# Mutating an antibody Fv against TraF

The target is the conjugal transfer protein TraF from Aliivibrio.

Target sequence (residues written without a prefix): PEGPQGPEGPQGPEGPSGPDESAILDDMNDSLNDMASEISQGGLTPSEIDDMQAELDDMQTELDALPDSPEKAGVQEDIDELNNFLEDLES

Starting Fv (heavy chain H: and light chain L:, each numbered sequentially): VH: EVQLVQSGAEVKKPGESLKISCKGSGYTLNYDASGWVRQMPGKGLEWMGDIGSLLGRTTYSEKFKVQVTISADKSISTAYLQWSSLKASDTAMYYCARSTLDLAILGYIWFDYWGQGTLVTVSS VL: DIVMTQTPLSLSVTPGQPASISCRSSQSVVNSKGINFLHWYLQKPGQSPQLLIYKASNRFSGVPDRFSGSGSGTDFTLKISRVEAEDVGVYYCSQNVGGTTTFGQGTKVEIK

Structure prediction before any mutation:
């Protein structure tokens, strides 16, 4: 064990490695692009719309845990736009 | 009634920049896609790329992706095709085409509406 | 890129006679749900292209019922049951499965 402090103490210089926020956001962008591509092909069923909405809800939860950034804001806008679109399809 | 009105004919010299436009009207839905199609004199149709209003994503033909930029301004229902440096081989008719979302099929009707075309002439 | 090949490239038809145009794709244009992303366009002389048939067999609004589309997968056909003078022009098939679009070379239809 290294330091005089307890296991980490306050978030010290070696604090826990978090996920790379940029990589997480890139993965989200890839998923959003895939979803948009599926939508553009058409023929969505209500079950597929429900599945897409659940995926966006999961993504929203993960996004909310990330620090604010311009990239996060961009992903938020895309999630909102896709949710609006899917709601319009259900009408 | 849906109408796509393109900007007027252009006569340019090699090396000049150009941005042409395609404005839609009569549209009741916001989820369209706008594409650009080139027709060289006496030749067939060549897809250049498109931009979807959903997420603003652009897709380019490999042939054109380094030669042109496709963009849009959703607030005025206008799509753009832009060259930073024209070549004589860019002389052609350029059509815009829109794909509208049909809720009855939960999908797009691809290139269901076309603009009148913009003739671009690039000569020394 | 998916290559779209049309045959014939030129067709001369007596008015009132049928015409048939074939379109073959280098890869399937059918998605996992069985939808054919194959469309037909007509470019009349001096005009912009116009949509005739979308998703292989659906006539677009305002298109006369003498136009019909059929086929699946890689082989598609556009038929005109009785060619009229206003049907002259160049017919193009097009696919957009997978997000990129390609056109066939065109089939010029003339009246003789």
């Amino acid at each position: 064990p290294e330091g005089p402090q307890g296991p980490e103490g306050p978030q010290g210089p070696e604090g826990p490695s978090g996920p790379d926020e940029s990589a997480i956001l890139d993965d989200m962008n890839d998923s959003l692009n895939d979803m948009a591509s599926e939508i553009s092909q058409g023929g969505l069923t209500p079950s597929e719309i429900d599945d897409m909405q659940a995926e966006l809800d999961d993504m929203q939860t993960e996004l909310d845990a990330l620090p604010d950034s311009p990239e996060k804001a961009g992903v938020q806008e895309d999630i909102d736009e896709l949710n609006n679109f899917l709601e319009d399809l259900e009408s | 009634e849906v109408q796509l009105v393109q900007s007027g004919a252009e006569v340019k010299k090699p090396g000049e920049s150009l941005k042409i436009s395609c404005k839609g009207s009569g549209y009741t839905l916001n989820y369209d896609a706008s594409g650009w199609v080139r027709q060289m004199p006496g030749k067939g149709l060549e897809w250049m790329g498109d931009i979807g209003s959903l997420l603003g994503r652009t897709t380019y033909s490999e042939k054109f992706k380094v030669q042109v930029t496709i963009s849009a301004d959703k607030s005025i229902s206008t799509a753009y095709l832009q060259w930073s440096s024209l070549k004589a081989s860019d002389t052609a008719m350029y059509y815009c085409a829109r794909s509208t979302l049909d809720l009855a099929i939960l999908g797009y009707i691809w290139f269901d509406y076309w603009g009148q075309g913009t003739l671009v002439t690039v000569s020394s | 890129d998916i290559v779209m090949t049309q045959t014939p490239l030129s067709l001369s038809v007596t008015p009132g006679q049928p015409a048939s145009i074939s379109c073959r794709s280098s890869q399937s244009v059918v998605n996992s749900k069985g939808i054919n992303f194959l469309h037909w366009y007509l470019q009349k002389p001096g005009q912009s292209p116009q949509l005739l048939i979308y998703k292989a067999s659906n006539r677009f609004s305002g298109v006369p019922d003498r136009f019909s589309g059929s086929g699946s997968g890689t082989d598609f056909t556009l038929k005109i049951s009785r060619v009229e003078a206003e049907d002259v022009g160049v017919y193009y098939c097009s696919q957009n499965v997978g997000g990129t679009t390609t056109f066939g070379q065109g089939t010029k239809v003339e009246i003789k």

All structures and outcomes here are computed predictions, not measurements, and real binding may differ.

## Trial 1: H:Y31D and L:G98D

In the starting design, our first parent sequence, H:Y31 rests against F85 and D88 and hydrogen bonds to D88, while L:G98 grazes Q41. With aspartate at both positions, computed binding stays about the same, and neither mutation is kept.

H:D31 only brushes F85, and L:D98 has no stable partner. H:L54 also loses its packing against E81, and L:K33 its hydrogen bond to G43. The contacts do not explain why these losses cost so little.

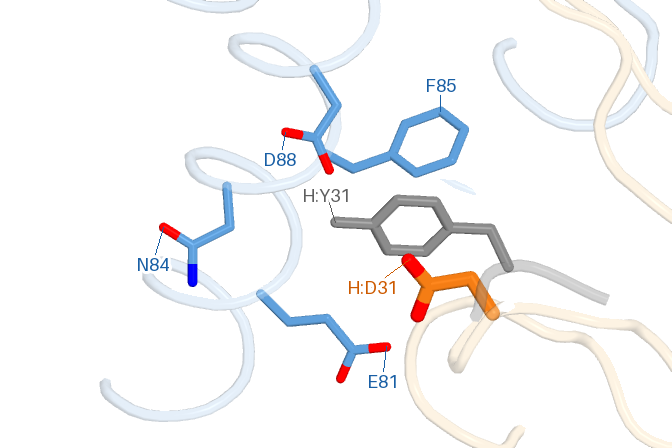
H:Y31D near E81, N84, F85 and D88, with the old side chain gray, the new one orange and target residues blue. In every panel, a dashed line is a polar contact in that particular model; the text goes by what most predictions agree on, which may be fewer bonds.

## Trial 2: H:L54V and H:L106A

H:L54 sits against I39, E81, L82 and F85. H:L106 touches L44 and L89 and shares a backbone hydrogen bond with G43. Shortening both leaves computed binding roughly level, so the parent sequence stands.

H:V54 retains all but I39, whereas H:A106 makes only glancing contact. Smaller nonpolar side chains appear tolerable in this pairing.

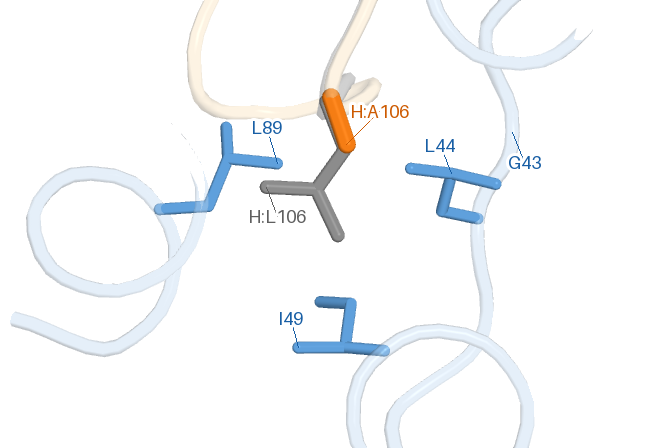
H:L106A beside G43, L44, I49 and L89.

## Trial 3: H:L54H and H:Y108M

Histidine replaces H:L54 on the patch around I39, L82 and F85, and methionine replaces H:Y108, which leans on S40. Computed binding goes down sharply, and both mutations are dropped.

The antibody can no longer be placed reliably, so its new contacts are unknown. A polar ring may suit the hydrophobic patch poorly, though losing the tyrosine could also matter.

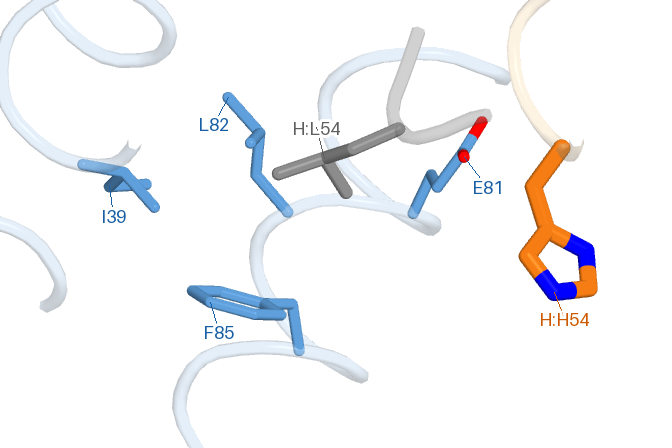
H:L54H overlaid on the parent pose, with I39, E81, L82 and F85.

## Trial 4: H:L54K and H:Y108L

The same positions, facing the F85 patch and S40, now receive lysine and leucine respectively. The result is a large fall in computed binding, and the parent sequence is retained.

No dependable complex emerges. Burying a charge among nonpolar residues is probably costly even with E81 nearby, but that effect cannot be separated from H:Y108L.

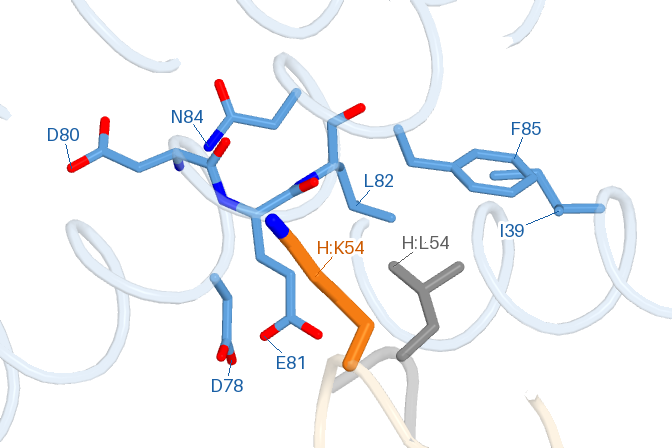
H:L54K superimposed on the parent pose, near I39, E81, L82 and F85.

## Trial 5: H:Y31W and L:F37S

This trial enlarges H:Y31, the partner of F85 and D88, and shrinks L:F37, which lies against Q41. Computed binding goes far down, and the pair is discarded.

The binding geometry becomes uncertain. Tryptophan might crowd the target helix, or serine might leave a gap beside Q41.

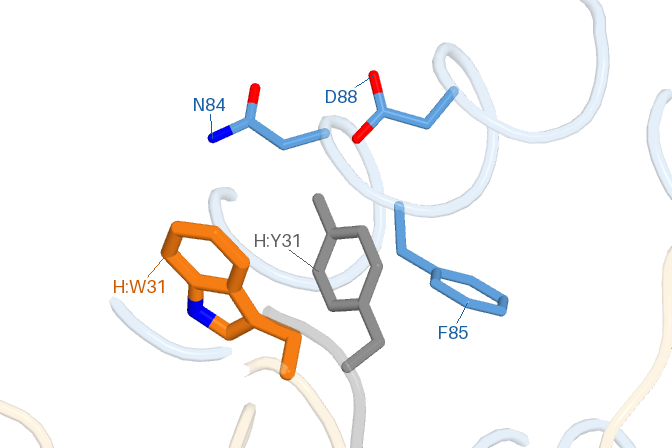
H:Y31W placed on the parent pose, with N84, F85 and D88.

## Trial 6: L:K33H and L:G98Q

L:K33 forms a salt bridge with E48 and a hydrogen bond to the G43 backbone, while L:G98 just reaches Q41. Computed binding hardly moves with histidine and glutamine in their places, and neither is adopted.

L:H33 lies against E48 and hydrogen bonds to it, which may compensate for the lost salt bridge. L:Q98 finds no lasting contact.

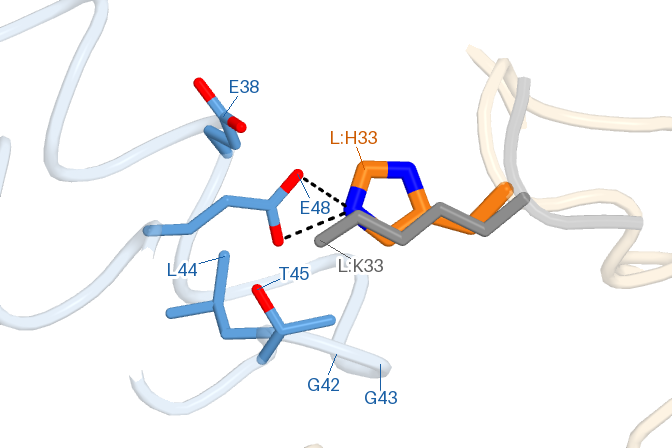
L:K33H among G42, G43, L44, T45 and E48.

## Trial 7: H:L55N and L:I35R

H:L55 nestles among L32, A36, D78, E81 and L82, with a backbone hydrogen bond to E81. L:I35 skims G43. Changing them to asparagine and arginine sends computed binding steeply down, so the parent sequence stays.

The prediction settles on no clear arrangement. Asparagine is close to leucine in size but polar, and probably a poor partner for L32 and L82. The added arginine may contribute too.

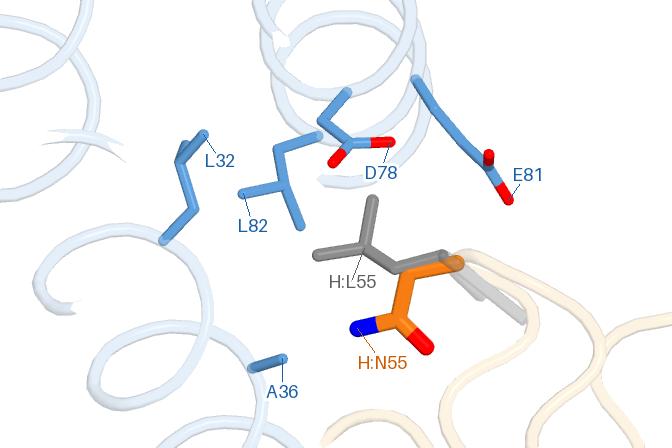
H:L55N overlaid on the parent pose, among L32, A36, D78, E81 and L82.

## Trial 8: H:L55M and H:L106K

Methionine takes the place of H:L55 between L32 and L82, and lysine that of H:L106 beside L44 and L89. Computed binding drops a long way, and neither mutation is carried forward.

The new contacts cannot be trusted. Methionine preserves hydrophobic character, which casts suspicion on a charge next to the target's leucines, but H:55 may also need leucine's particular shape.

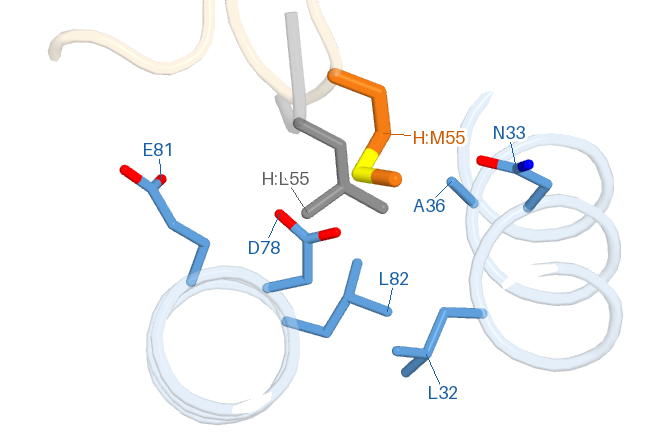
H:L55M with L32, A36, D78, E81 and L82.

## Trial 9: H:L55R and H:L101T

Here H:L55, in its niche by L32 and L82, becomes arginine, and H:L101, which touches F85, becomes threonine. A large decrease in computed binding leaves the parent sequence in place.

Arginine could in principle pair with D78 or E81, but no convincing complex forms. Removing nonpolar packing at either position is a plausible cause.

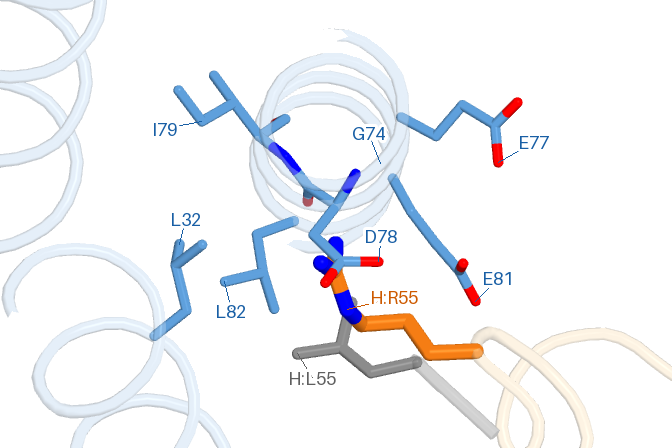
H:L55R set on the parent pose, near L32, E77, D78, E81 and L82.

## Trial 10: H:L106I and L:G99D

H:L106, the partner of G43, L44 and L89, changes to isoleucine. L:G99, which has no regular target contact, changes to aspartate. Computed binding goes up, and both mutations enter the parent sequence.

H:I106 keeps the same packing and backbone hydrogen bond, and L:D99 still does not engage the target, so these contacts leave the gain unexplained. Branching nearer the backbone or replacing a flexible glycine might steady a loop.

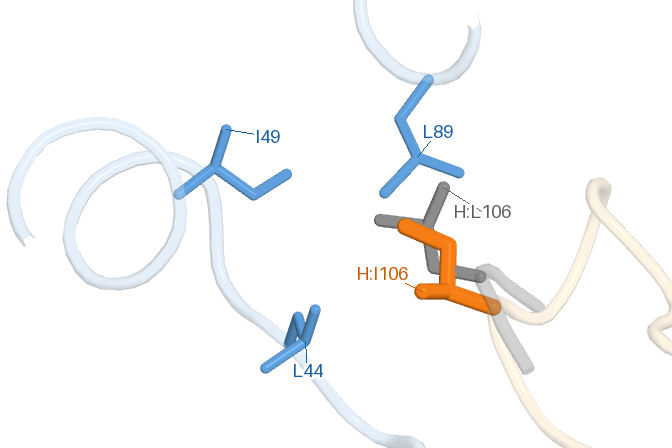
H:L106I beside L44, I49 and L89.

## Trial 11: H:L54P and L:F37L

In the new parent sequence, H:L54 contacts I39, L82 and F85, and L:F37 still meets Q41. With proline and leucine there, computed binding goes down heavily, and both are set aside.

There is no reliable structure to inspect. Proline could distort CDR-H2 while covering less of the hydrophobic patch, and the loss of the ring beside Q41 may add to the cost.

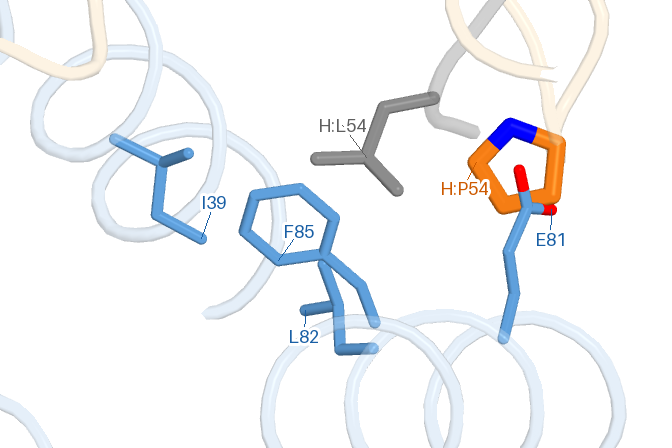
H:L54P superimposed on the parent pose, with I39, E81, L82 and F85.

## Trial 12: H:L55S and L:K33N

Serine replaces H:L55 against L32 and L82, and asparagine replaces L:K33, the link to G43 and E48. Computed binding falls far below that of the parent sequence, which is kept.

The antibody's placement is unresolved. Serine probably leaves the leucine's niche underfilled, and neutral asparagine cannot form a salt bridge with E48.

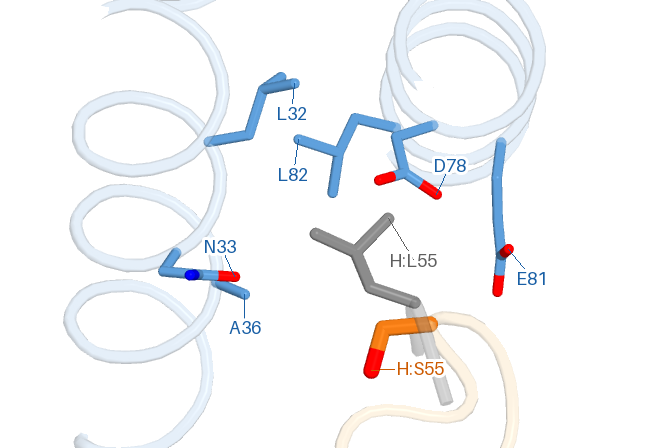
H:L55S overlaid on the parent pose, near L32, A36, D78, E81 and L82.

## Trial 13: H:L55V and H:L101F

Both mutations are nonpolar: a shorter side chain for H:L55, by L32 and L82, and a bulkier one for H:L101, on F85. Computed binding goes down greatly, and neither is retained.

Without a trustworthy pose, the cause is open. Valine may not reach far enough, or phenylalanine may crowd F85. Hydrophobicity alone seems insufficient.

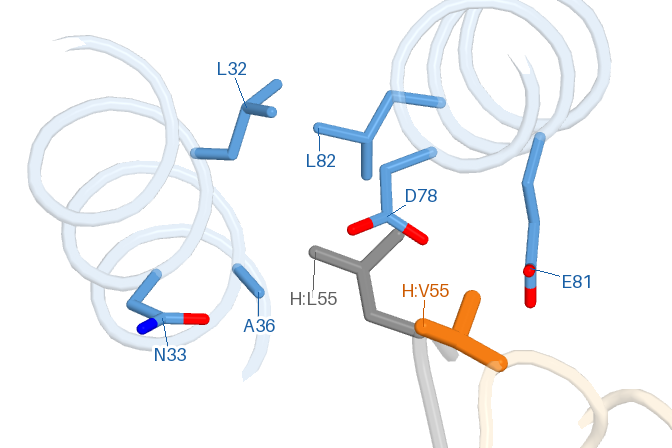
H:L55V placed on the parent pose, with L32, A36, D78, E81 and L82.

## Trial 14: H:Y31F and H:L54V

H:Y31, which touches F85 and hydrogen bonds to D88, loses its hydroxyl. H:L54, against I39, L82 and F85, is shortened. Together they bring computed binding sharply down, and the parent sequence is unchanged.

No clear pose is available to explain this. H:L54V was tolerated in trial 2, as was losing the D88 hydrogen bond in trial 1. Weakening neighboring contacts around F85 at once may be too much, although the parent sequence has also changed since then.

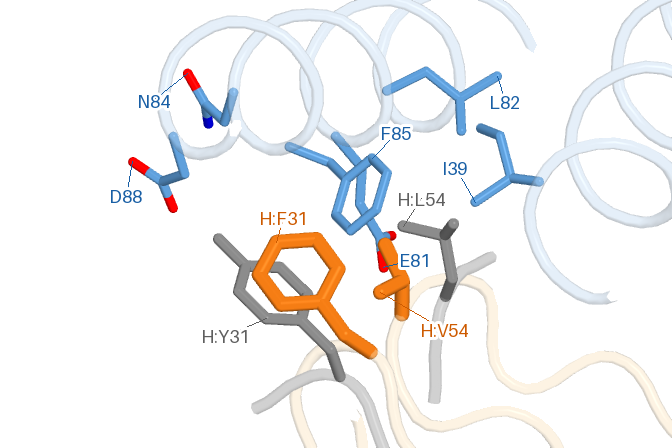
H:L54V and H:Y31F on the parent pose, with I39, L82, F85 and D88.

## Trial 15: H:Y108R and L:K33G

Arginine replaces H:Y108 on S40, and glycine removes the L:K33 side chain that reaches G43 and E48. The drop in computed binding is large, so the pair is left behind.

The modelled complex is too uncertain to read. Glycine cannot reach E48 as lysine and histidine did, and arginine may be a poor substitute for a ring against S40.

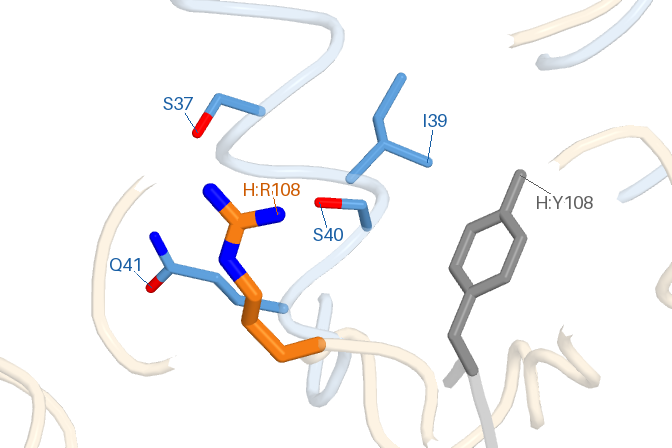
H:Y108R superimposed on the parent pose, beside S37, I39, S40 and Q41.

## Trial 16: H:N30K and H:G52F

Neither H:N30 nor H:G52 makes a sustained contact with the target. When they become lysine and phenylalanine, computed binding goes up, and both join the parent sequence.

H:K30 forms a salt bridge with D88, H:F52 rests on S40, and L:K33 now presses against G43. In exchange, H:L55 loses its packing with A36, H:R57 its packing with N33, and L:N31 a hydrogen bond to Q41. The new charge pair and added surface probably outweigh these losses, though their shares are unknown.

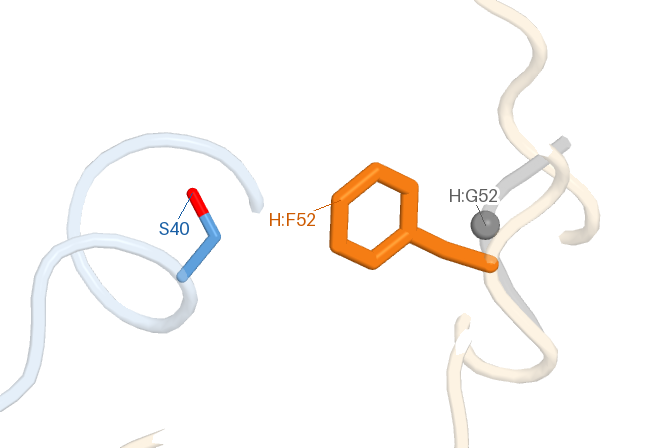
H:G52F next to S40.

## Trial 17: H:G107S and L:F37Q

H:G107, in faint contact with G42, becomes serine, and L:F37, lying against Q41, becomes glutamine. Computed binding rises, and the parent sequence takes on both mutations.

H:S107 still only grazes G42, but L:Q37 and L:N31 now hydrogen bond to the Q41 backbone. An amide may suit this spot because it offers both reach and polarity, which neither serine nor leucine combined in earlier trials. H:S107 could also help by shaping its loop.

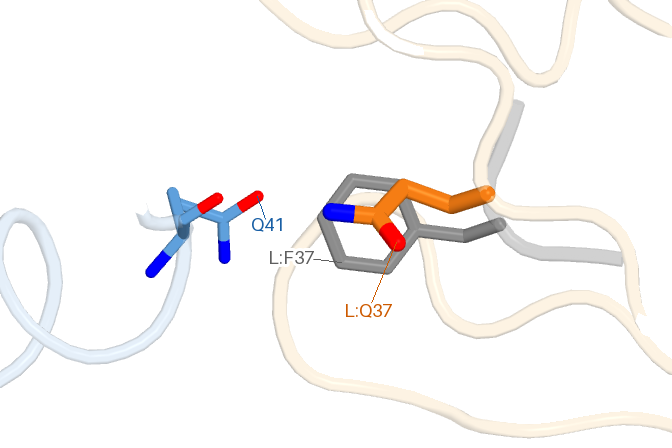
L:F37Q next to Q41.

## Trial 18: H:S53N and H:L55N

Asparagine replaces both H:S53, which lightly touches E81, and H:L55, seated among L32, A36, D78, E81 and L82. Computed binding goes down steeply, and neither mutation is kept.

No credible binding mode is predicted. H:L55N has now accompanied a large loss with different partners, which suggests, without isolating it, that a polar amide fits this niche poorly.

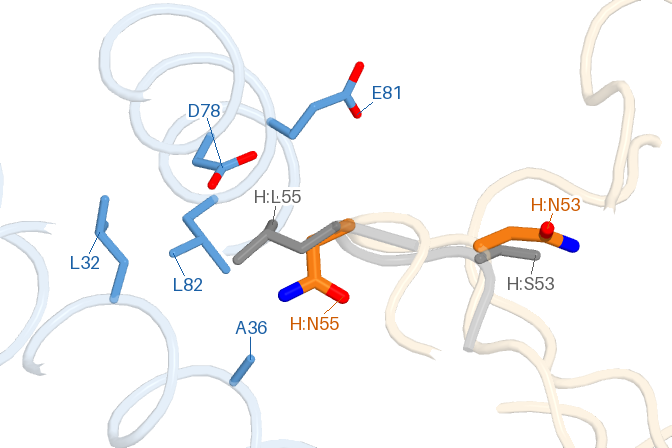
H:L55N and H:S53N with L32, A36, D78, E81 and L82.

## The resulting design and what the predictions favor

The best design carries H:L106I and L:G99D from trial 10, H:N30K and H:G52F from trial 16, and H:G107S and L:F37Q from trial 17. Its computed binding is far above that of the start, and its interface is predicted with moderate confidence.

Final sequence: VH: EVQLVQSGAEVKKPGESLKISCKGSGYTLKYDASGWVRQMPGKGLEWMGDIFSLLGRTTYSEKFKVQVTISADKSISTAYLQWSSLKASDTAMYYCARSTLDLAIISYIWFDYWGQGTLVTVSS VL: DIVMTQTPLSLSVTPGQPASISCRSSQSVVNSKGINQLHWYLQKPGQSPQLLIYKASNRFSGVPDRFSGSGSGTDFTLKISRVEAEDVGVYYCSQNVGDTTTFGQGTKVEIK

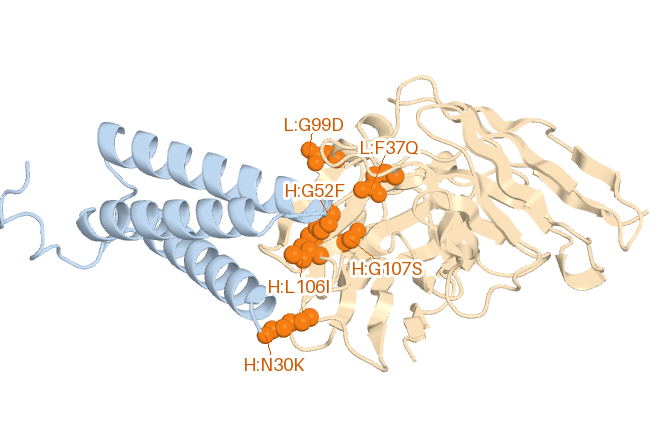
The whole final complex, with the target pale blue, the binder pale orange and side chains that differ from the start as orange spheres.

The predictions favor a nonpolar core against the target's helices: leucine at H:55 by L32, A36 and L82, leucine at H:54 by I39, L82 and F85, and H:Y31 and H:L101 on F85. H:I106 covers L44 and L89 while bonding to the G43 backbone, and the aromatic rings of H:F52 and H:Y108 lie against S40.

Around this core, they favor positive charges facing the target's acids, with H:K30 at D88, H:K74 at E81 and L:K33 at E48, where histidine also appears tolerable. The Q41 backbone is best served by amides such as L:N31 and L:Q37.

They argue against replacing H:L55, even with another nonpolar residue, and against histidine, lysine or proline at H:54. Changes to H:L101 or H:Y108, lysine at H:106, and trimming H:Y31 and H:L54 together also came with large predicted losses. Because every trial paired mutations, these single-position preferences remain inferences. The predicted gains came from preserving the core and refining the positions around it.